# Reshaping a minibinder against an AsnC family regulator

The starting design is a 90-residue minibinder that lays its third helix across the strands of a bacterial AsnC family transcriptional regulator, while a short binder strand pairs with the target's backbone. Computation supplies every structure here and every verdict on whether binding rises, falls or holds; nothing is measured.

Target sequence: MITSIILLNVVRTRINEIAEQLAGMDEVSEVYSVTGNYDLVAIVRVEHNDDLARLVTDQLVKIDGIEKTDTMLAFKAYSRHDLEAMFSL

Starting binder: MSDEEFFRYVKENPEETRRFFAEELADVPGVTDEAVDEAAERFFIYAAVLAAGGHDPEFIGLSPSAERAARADREYMRRMRERFLRRLAS

Computed backbone of the complex, before any changes:
């Protein structure tokens, strides 16, 4: 299980709508509405890194009003070195 | 320490973070290694949310009881952040 944090900027008038859409996705365990440099934070849990890529490229792209996303990994691998070791097996 | 500096430190020091929670939870009966790992992960997530500007975030899509549990966990993580930072300063 891979945990990822997705930071989103969205069209201001649609923040609640987009947040509810995100919260309804099976892979999304948590959605936060925040007031800093980003509008929303989504916590995503998937089995494999390919599933994360498909979520981003296939599902997130279908949501109108997402202006920017930044994705980072949080599972076991608090660093890029841990991720590389995991996928080398 | 700023929210961004806190997040960077937790991100760069996963073993120290895990050790901190192992010690904080040492006196809790029945605590497993998995519970320690989960606490450290939730702490990392907490740090990321703070850095994104989420000092008082709105929780989306939760029932009232789930929201109460999420707020209680967030208060716990806030107190753990204070303890964690005190250790770094000493």
């Amino acid at each position: 299980m891979i945990t990822s944090i997705i930071l989103l900027n969205v069209v201001r008038t649609r923040i609640n709508e987009i947040a509810e859409q995100l919260a309804g996705m099976d892979e999304v365990s948590e959605v936060y509405s925040v007031t800093g440099n980003y509008d929303l934070v989504a916590i995503v849990r998937v089995e494999h890194n390919d599933d994360l890529a498909r979520l981003v490229t296939d599902q997130l792209v279908k949501i109108d009003g997402i202006e920017k996303t930044d994705t980072m990994l949080a599972f076991k691998a608090y660093s890029r070195h841990d991720l590389e070791a995991m996928f080398s097996l | 320490m700023s929210d961004e500096e806190f997040f960077r430190y937790v991100k760069e020091n996963p073993e120290e973070t895990r050790r901190f929670f192992a010690e904080e939870l040492a006196d809790v009966p029945g605590v497993t290694d998995e519970a320690v790992d989960e606490a450290a992960e939730r702490f990392f997530i907490y740090a990321a949310v703070l850095a994104a500007g989420g000092h008082d975030p709105e929780f989306i899509g939760l029932s009232p009881s789930a929201e109460r549990a999420a707020r209680a966990d967030r208060e716990y993580m806030r107190r753990m952040r204070e303890r964690f930072l005190r250790r770094l300063a000493s």

On that third helix, Phe44, Ile45 and Val49 cover a largely nonpolar patch made of the target's Ile5, Tyr32, Ile43 and Ala74, and Glu41 forms a salt bridge with target Arg45. The binder's strand, Glu58 to Ile60, hydrogen-bonds to target Val31 and Ser33. Each step below makes swaps in the incumbent, the best binder so far, and is compared with it. Swaps carry forward only when the variant takes over.

1. Does Phe44→Leu + Val49→Pro + Glu58→Asp compromise binding? Yes, predicted binding is weaker. On the third helix, Leu44 trades the target's Ile5 and Ala74 for its Leu73 and Phe75. Pro49 and Asp58 keep their predecessors' contacts, but the binder shifts and Gly53 loses its backbone pairing with target Thr35. Proline interrupts a helix's hydrogen bonding, which makes it a suspect, though the three effects cannot be separated.

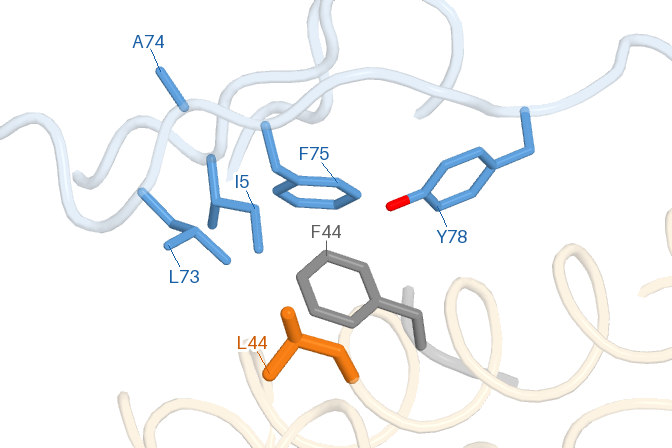
Phe44→Leu near target Ile5, Leu73, Ala74 and Phe75, with the old side chain gray, the new one orange and target residues blue, as in all the close-ups. Only one of the repeated predictions is pictured each time, with dashes for its possible hydrogen bonds; some don't hold up in repeat predictions, and the text doesn't count them.

2. If we swap in Ala52→Leu, does the binder hold the target any differently? Yes, its predicted hold is far weaker, and no reliable placement emerges. Ala52, on the third helix, lightly brushes target Leu7, Val34, Tyr38 and Val41. With so many neighbors around a methyl group, there is probably too little room for leucine.

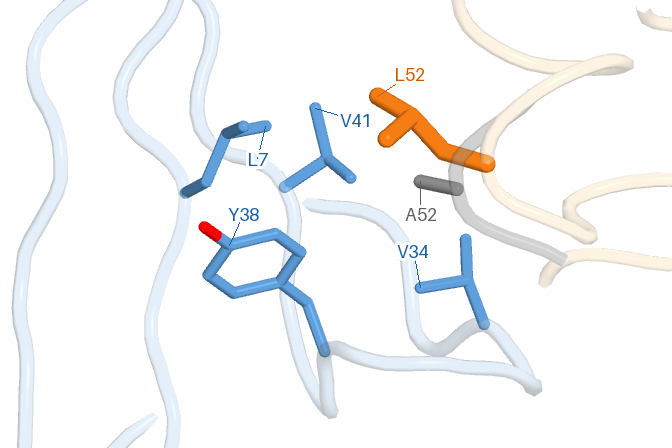
Ala52→Leu among target Leu7, Val34, Tyr38 and Val41.

3. Would Ala52→Phe + Glu58→Trp + Gly61→Tyr strengthen the grip? No, the modelled grip weakens, and the binder's position becomes uncertain. Aromatic rings arrive at the enclosed position 52, on the pairing strand, and in a loop that skims target Glu20 and Ala23. Crowding at 52 would fit step 2, but any of the three could contribute.

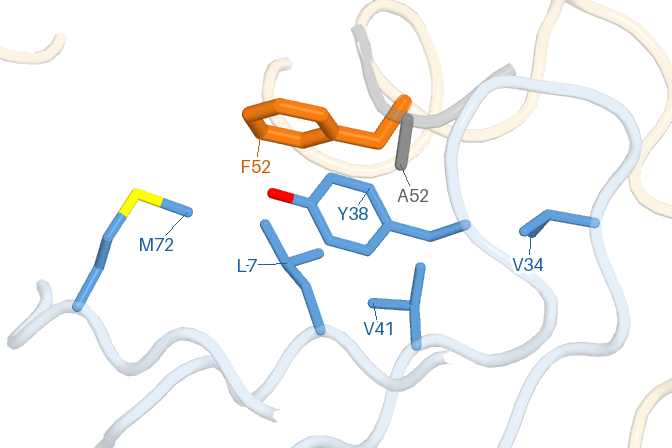
Ala52→Phe with target Leu7, Val34, Tyr38, Val41 and Met72.

4. Does Ala48→Val + Gly53→Glu + Phe59→Leu tend to improve or spoil binding? It seems to do neither in the prediction, so the incumbent stays. Val48 on the third helix rests against target Ile5, which alanine only grazed, and Leu59 on the strand still meets target Tyr32. In the loop, Glu53 touches target Gly36 but keeps only part of the hydrogen bonding to target Thr35. The binder shifts, and gains and losses may cancel.

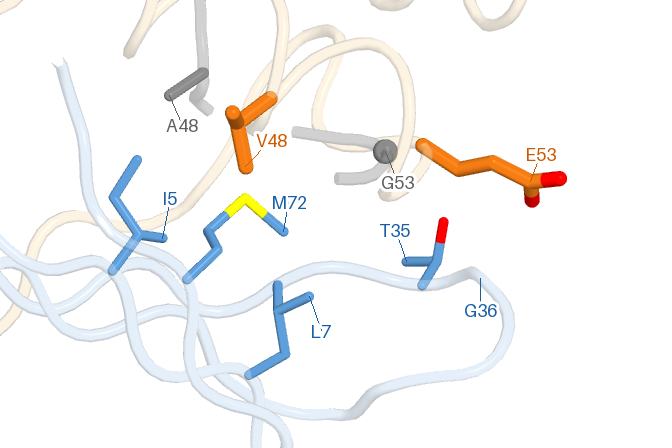
Gly53→Glu and Ala48→Val near target Ile5, Leu7, Thr35 and Gly36.

5. Would you expect Phe44→Leu + Gly54→Ala + Ile60→Val to loosen the hold? It does, sharply, in the prediction, leaving no dependable arrangement to inspect. In the incumbent, Ile60 nestles against target Ala19, Glu20 and Val31, and valine offers one carbon less to fill that space. Ala54 also restricts a loop beside target Val34. Either change, or the smaller side chain at 44, could matter.

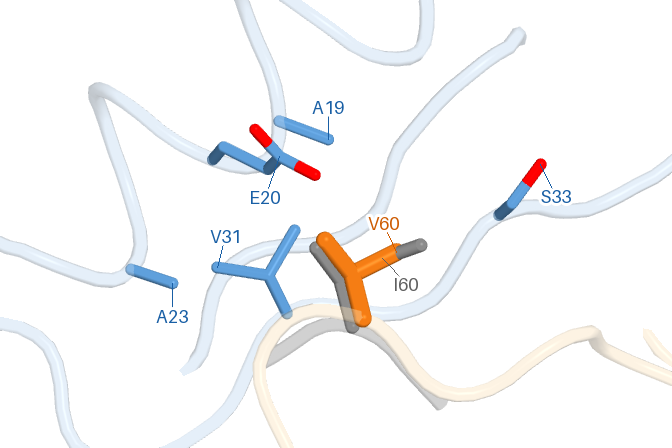
Ile60→Val beside target Ala19, Glu20, Ala23 and Val31.

6. Does Glu4→Arg + Phe44→Trp sacrifice binding strength? Yes, a great deal of predicted strength goes, and the complex cannot be modelled with confidence. Glu4, on the first helix, has no lasting target contact, while Phe44 sits against target Ile5 and Ala74. An oversized ring at 44 is the more direct explanation, though the charge reversal is not ruled out.

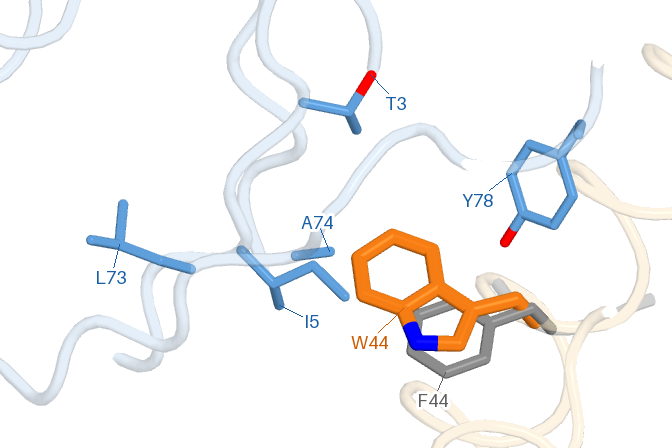
Phe44→Trp near target Thr3, Ile5, Leu73 and Ala74.

7. Is binding compromised by Lys11→Asn + Phe44→Met + Phe59→Leu? No, predicted binding is about the same, and the incumbent remains. Position 11 on the first helix makes no steady contact either way, and Leu59 again meets target Tyr32. Met44 gives up target Ile5 and Ala74 and only grazes target Phe75 as the binder shifts. The contacts don't explain why this costs so little.

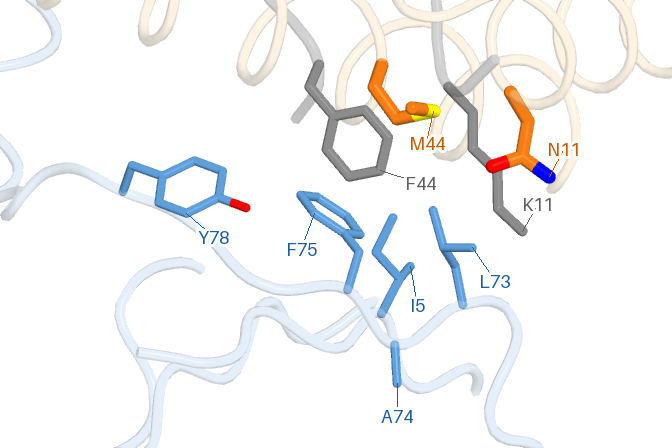
Phe44→Met and Lys11→Asn, with target Ile5, Ala74 and Phe75.

8. With Pro14→Ile + Pro57→Leu + Phe59→Val swapped in, does the binder hold on differently? Yes, it loses some of its computed hold. The binder shifts, and position 14 on the second helix moves from target Tyr78 to target Phe75. Leu57 and Val59 both still touch target Tyr32. Losing two rigid prolines may loosen the binder's shape, and valine may cover the tyrosine less well.

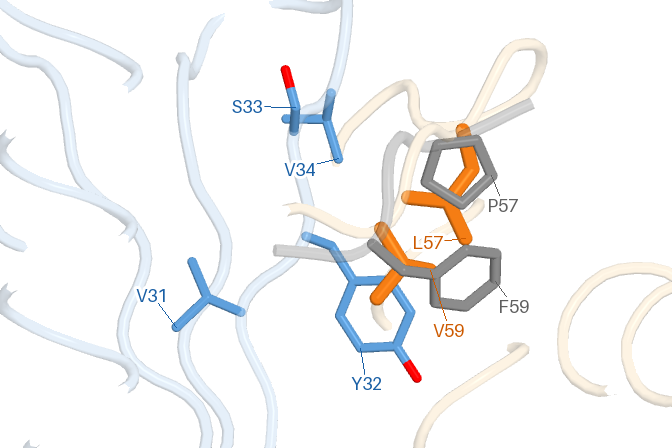
Pro57→Leu and Phe59→Val beside target Val31, Tyr32, Ser33 and Val34.

9. Would Phe44→Ala + Val49→Met strengthen the binder's grip? No, the predicted grip is much weaker, with no trustworthy docking. Both swaps alter the third helix's binding face. Alanine removes the ring that covered target Ile5 and Ala74, and methionine puts a longer chain beside target Tyr32. A hollow at one site and crowding at the other are both plausible.

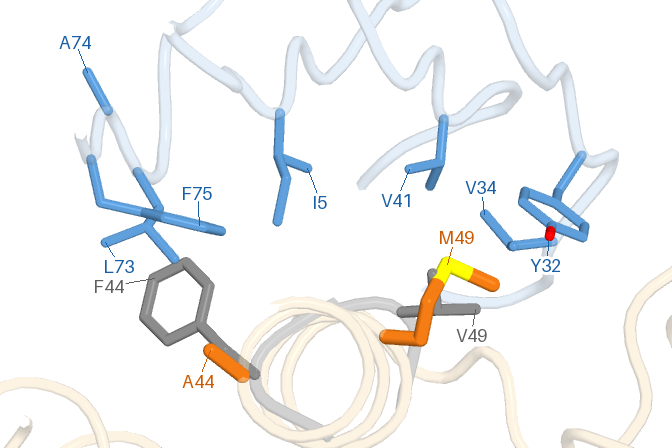
Phe44→Ala and Val49→Met, with target Ile5, Tyr32, Val41 and Ala74.

10. Does Ala40→Leu + Glu58→Asp + Ala70→Lys improve binding or spoil it? It improves predicted binding, and this variant becomes the incumbent. Ala70 on the fourth helix had no steady target contact, but lysine reaches target Glu30 and forms a salt bridge. Asp58 keeps the backbone bond to target Ser33, and Leu40 on the third helix has no steady partner. The charge pair is the most visible gain, although it is not tested alone.

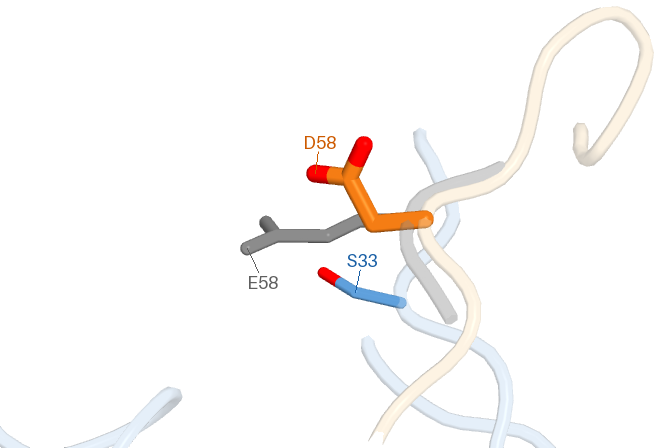
Glu58→Asp beside target Ser33.

11. Would you expect Gly53→Tyr to loosen this binder's hold? It loosens greatly in the prediction, and the binder finds no convincing position. Gly53 lies close enough to target Thr35 for their backbones to hydrogen-bond. Glutamate was tolerated here alongside other swaps in step 4, so the trouble is probably tyrosine's bulky ring, more than the mere presence of a side chain.

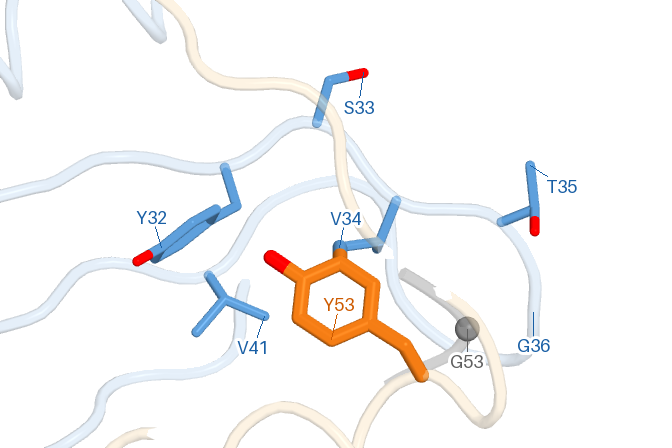
Gly53→Tyr near target Val34, Thr35 and Gly36.

12. Does Gly54→Asn give up binding strength? Yes, predicted strength falls steeply. Glycine only brushed target Val34 and Thr35, whereas asparagine presses against that valine, and elsewhere binder Pro14 loses a contact with target Leu83 gained in step 10. These changes hardly explain so large a drop. The loop may need glycine's flexibility or its small size.

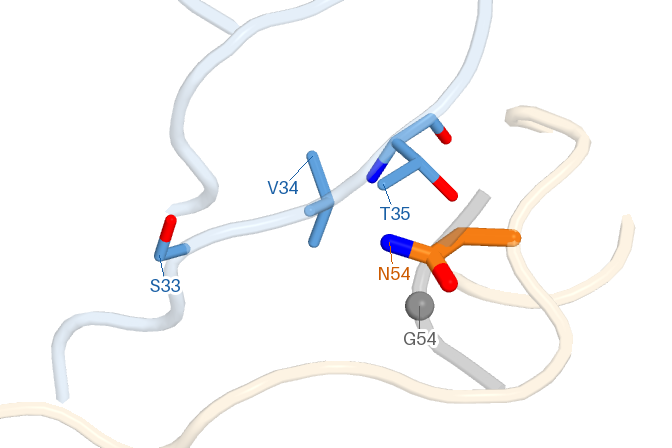
Gly54→Asn beside target Ser33, Val34 and Thr35.

13. Does Arg74→Trp compromise binding? No, it strengthens predicted binding and gives us a new incumbent. Arg74 on the fourth helix had no lasting partner, while tryptophan settles against target Tyr32. Binder Ile45 now touches that tyrosine too, and Lys70 hydrogen-bonds to it, although Pro14 lets go of target Leu83. The broad ring probably helps enclose the tyrosine.

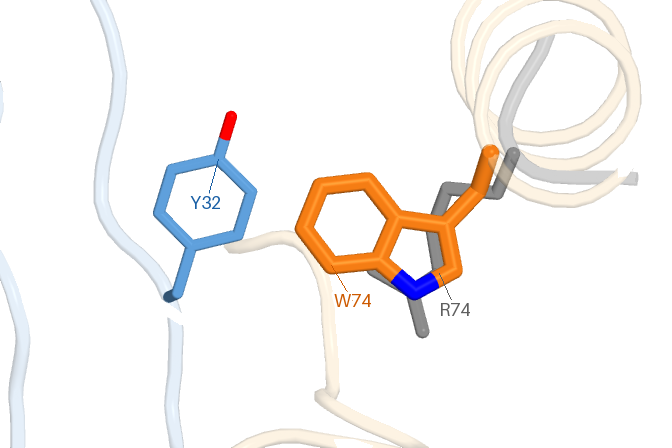
Arg74→Trp next to target Tyr32.

14. If we swap in Phe44→Leu + Ala51→Tyr, does the hold change? Yes, the modelled hold is far better, and both swaps join the incumbent. Phe44 had come to rest on target Phe75, and leucine keeps that contact while reaching target Ile5 and Ala74. Further along the third helix, Tyr51 meets target Leu7, where alanine had no steady contact. Binder Ala52 gains backbone hydrogen bonds to target Asn37 and Tyr38, suggesting a better-seated helix. Leu44 also appeared in two losing variants, so the credit belongs to the pair in this setting.

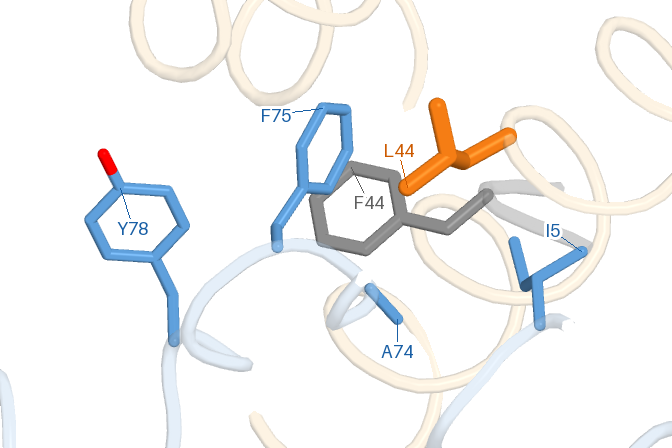
Phe44→Leu with target Ile5, Ala74, Phe75 and Tyr78.

15. Would Glu41→Trp + Pro57→Asn strengthen the grip? No, the computed grip weakens severely. Trp41 touches target Thr3, Ile43, Arg45 and Phe75, but loses glutamate's hydrogen bond to the threonine and salt bridge to the arginine. In the loop, Asn57 leaves target Tyr32 for Val34, and binder Leu44 also slips off target Ile5. Added bulk seems a poor substitute for matched polar partners.

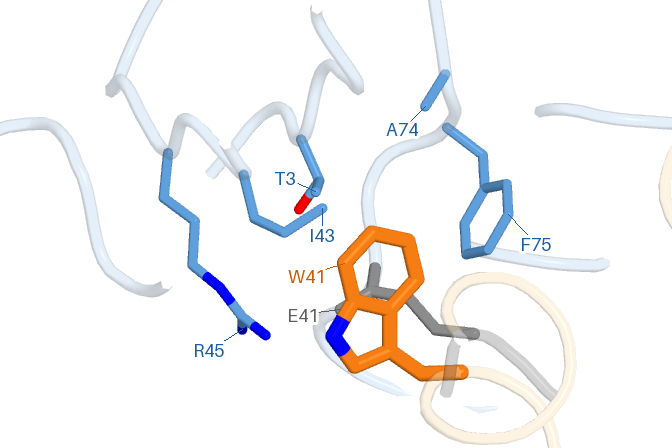
Glu41→Trp among target Thr3, Ile43, Arg45 and Phe75.

16. Does Glu15→Pro + Ile45→Leu + Gly61→Lys tend to help or harm binding? It does heavy harm to predicted binding. Leu45 keeps target Ile5 and Ile43 but loses target Tyr32, as does binder Trp74. Lys61 leans on target Glu20 and Ala23 without forming a salt bridge, and Pro15, away from the interface, may strain the second helix. The looser cover on the tyrosine is one plausible cause.

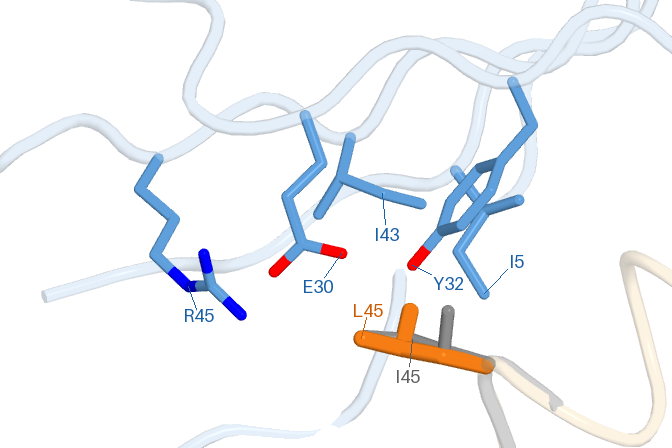
Ile45→Leu with target Ile5, Tyr32 and Ile43.

17. Would you expect Gly53→Val + Phe59→Val to loosen the hold? Yes, and the predicted loss is large. Val53 bears on target Val34, which glycine only skimmed in the incumbent, while Val59 still touches target Tyr32. The binder shifts, pulling its Pro14 and Leu40 off target Phe75. A branched side chain in this close-fitting loop may lever the interface out of place.

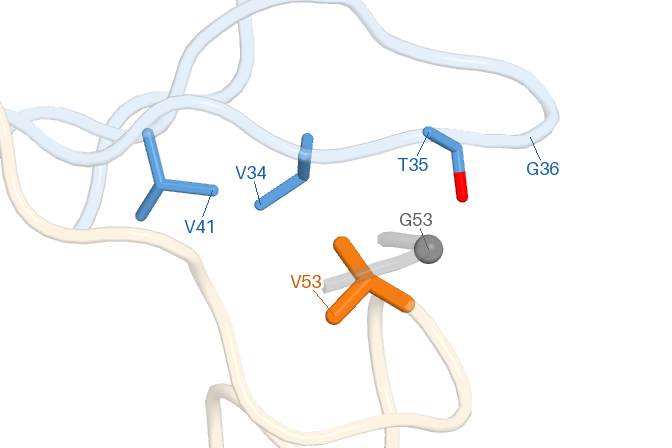
Gly53→Val near target Val34, Thr35, Gly36 and Val41.

18. Does Val49→Met + Phe59→Ser sacrifice binding strength? Yes, computed strength drops a long way. Met49 retains target Tyr32 and Val41, and Ser59 still touches the tyrosine, but small, polar serine offers little nonpolar cover. Nearby, binder Leu44 loses target Ile5 and binder Ile45 loses target Tyr32. Keeping the same partners apparently need not preserve the fit around them.

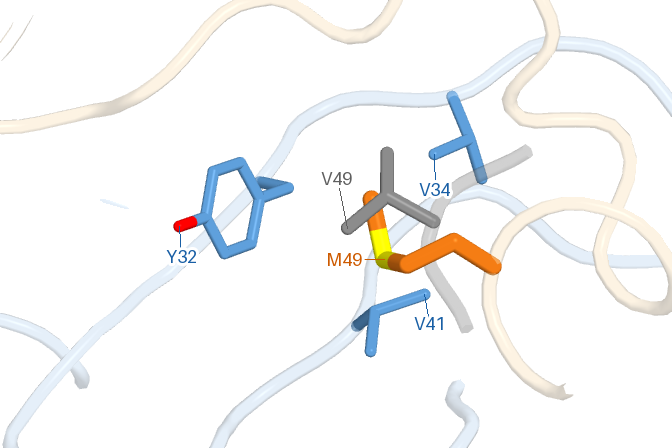
Val49→Met beside target Tyr32, Val34 and Val41.

19. Is binding compromised by Val10→Leu + Glu41→Tyr + Pro57→Trp? Yes, badly, according to the prediction. Tyr41 still touches target Thr3 but forfeits the hydrogen bond there and the salt bridge to target Arg45. Trp57 moves from target Tyr32 to Val34, and Leu10 on the first helix loses valine's faint contact with target Phe75. This echoes step 15, but positions 41 and 57 change together both times, so neither can be singled out.

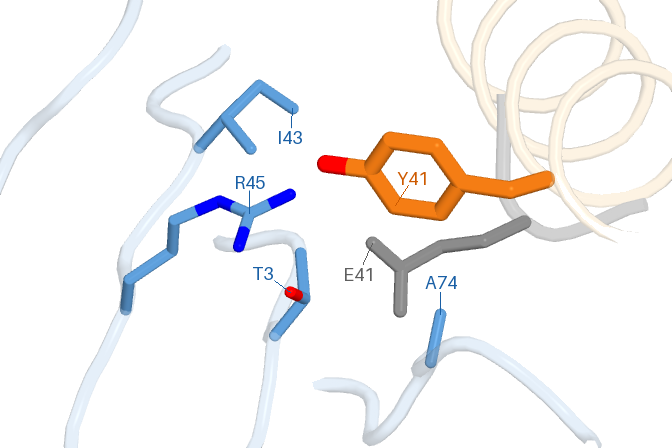
Glu41→Tyr near target Thr3, Ile43, Arg45 and Ala74.

The best design overall comes from step 14 and carries Ala40→Leu + Phe44→Leu + Ala51→Tyr + Glu58→Asp + Ala70→Lys + Arg74→Trp. It is predicted to bind far better than the start, with a confidently modelled interface.

Final binder: MSDEEFFRYVKENPEETRRFFAEELADVPGVTDEAVDEALERFLIYAAVLYAGGHDPDFIGLSPSAERAKRADWEYMRRMRERFLRRLAS

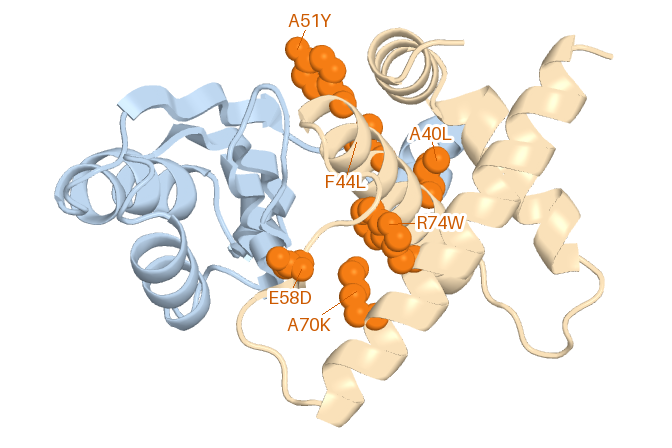
The whole final complex, with the target pale blue, the binder pale orange and side chains that differ from the start as orange spheres.

So what does this target want? The predictions favor a well-fitted nonpolar face on the binder's third helix. Leu44, Ile45, Ala48 and Val49 cover the patch around target Ile5, Val41 and Ile43, with Leu40 on target Phe75 and Tyr51 reaching target Leu7. They also favor surrounding target Tyr32 with binder Ile45, Val49, Pro57, Phe59 and Trp74. Position 59 appears to accept leucine, while every variant with valine or serine there fares worse.

Around that core, the favored design matches charges, with binder Glu41 facing target Arg45 and binder Lys70 facing target Glu30. Its strand pairs with the backbone of target Val31 and Ser33, and its Ile60 fills the space by target Ala19 and Glu20.

The clearest things to avoid, each predicted to be very costly alone, are leucine at binder position 52, tyrosine at 53 and asparagine at 54. Grouped swaps also warn against aromatics at 41, tryptophan or alanine at 44, and replacing Val49 or Pro57. The predictions favor adding large side chains where there is room to reach the target, as at 51 and 74, and keeping Ala52, Gly53 and Gly54 small where the two backbones run close.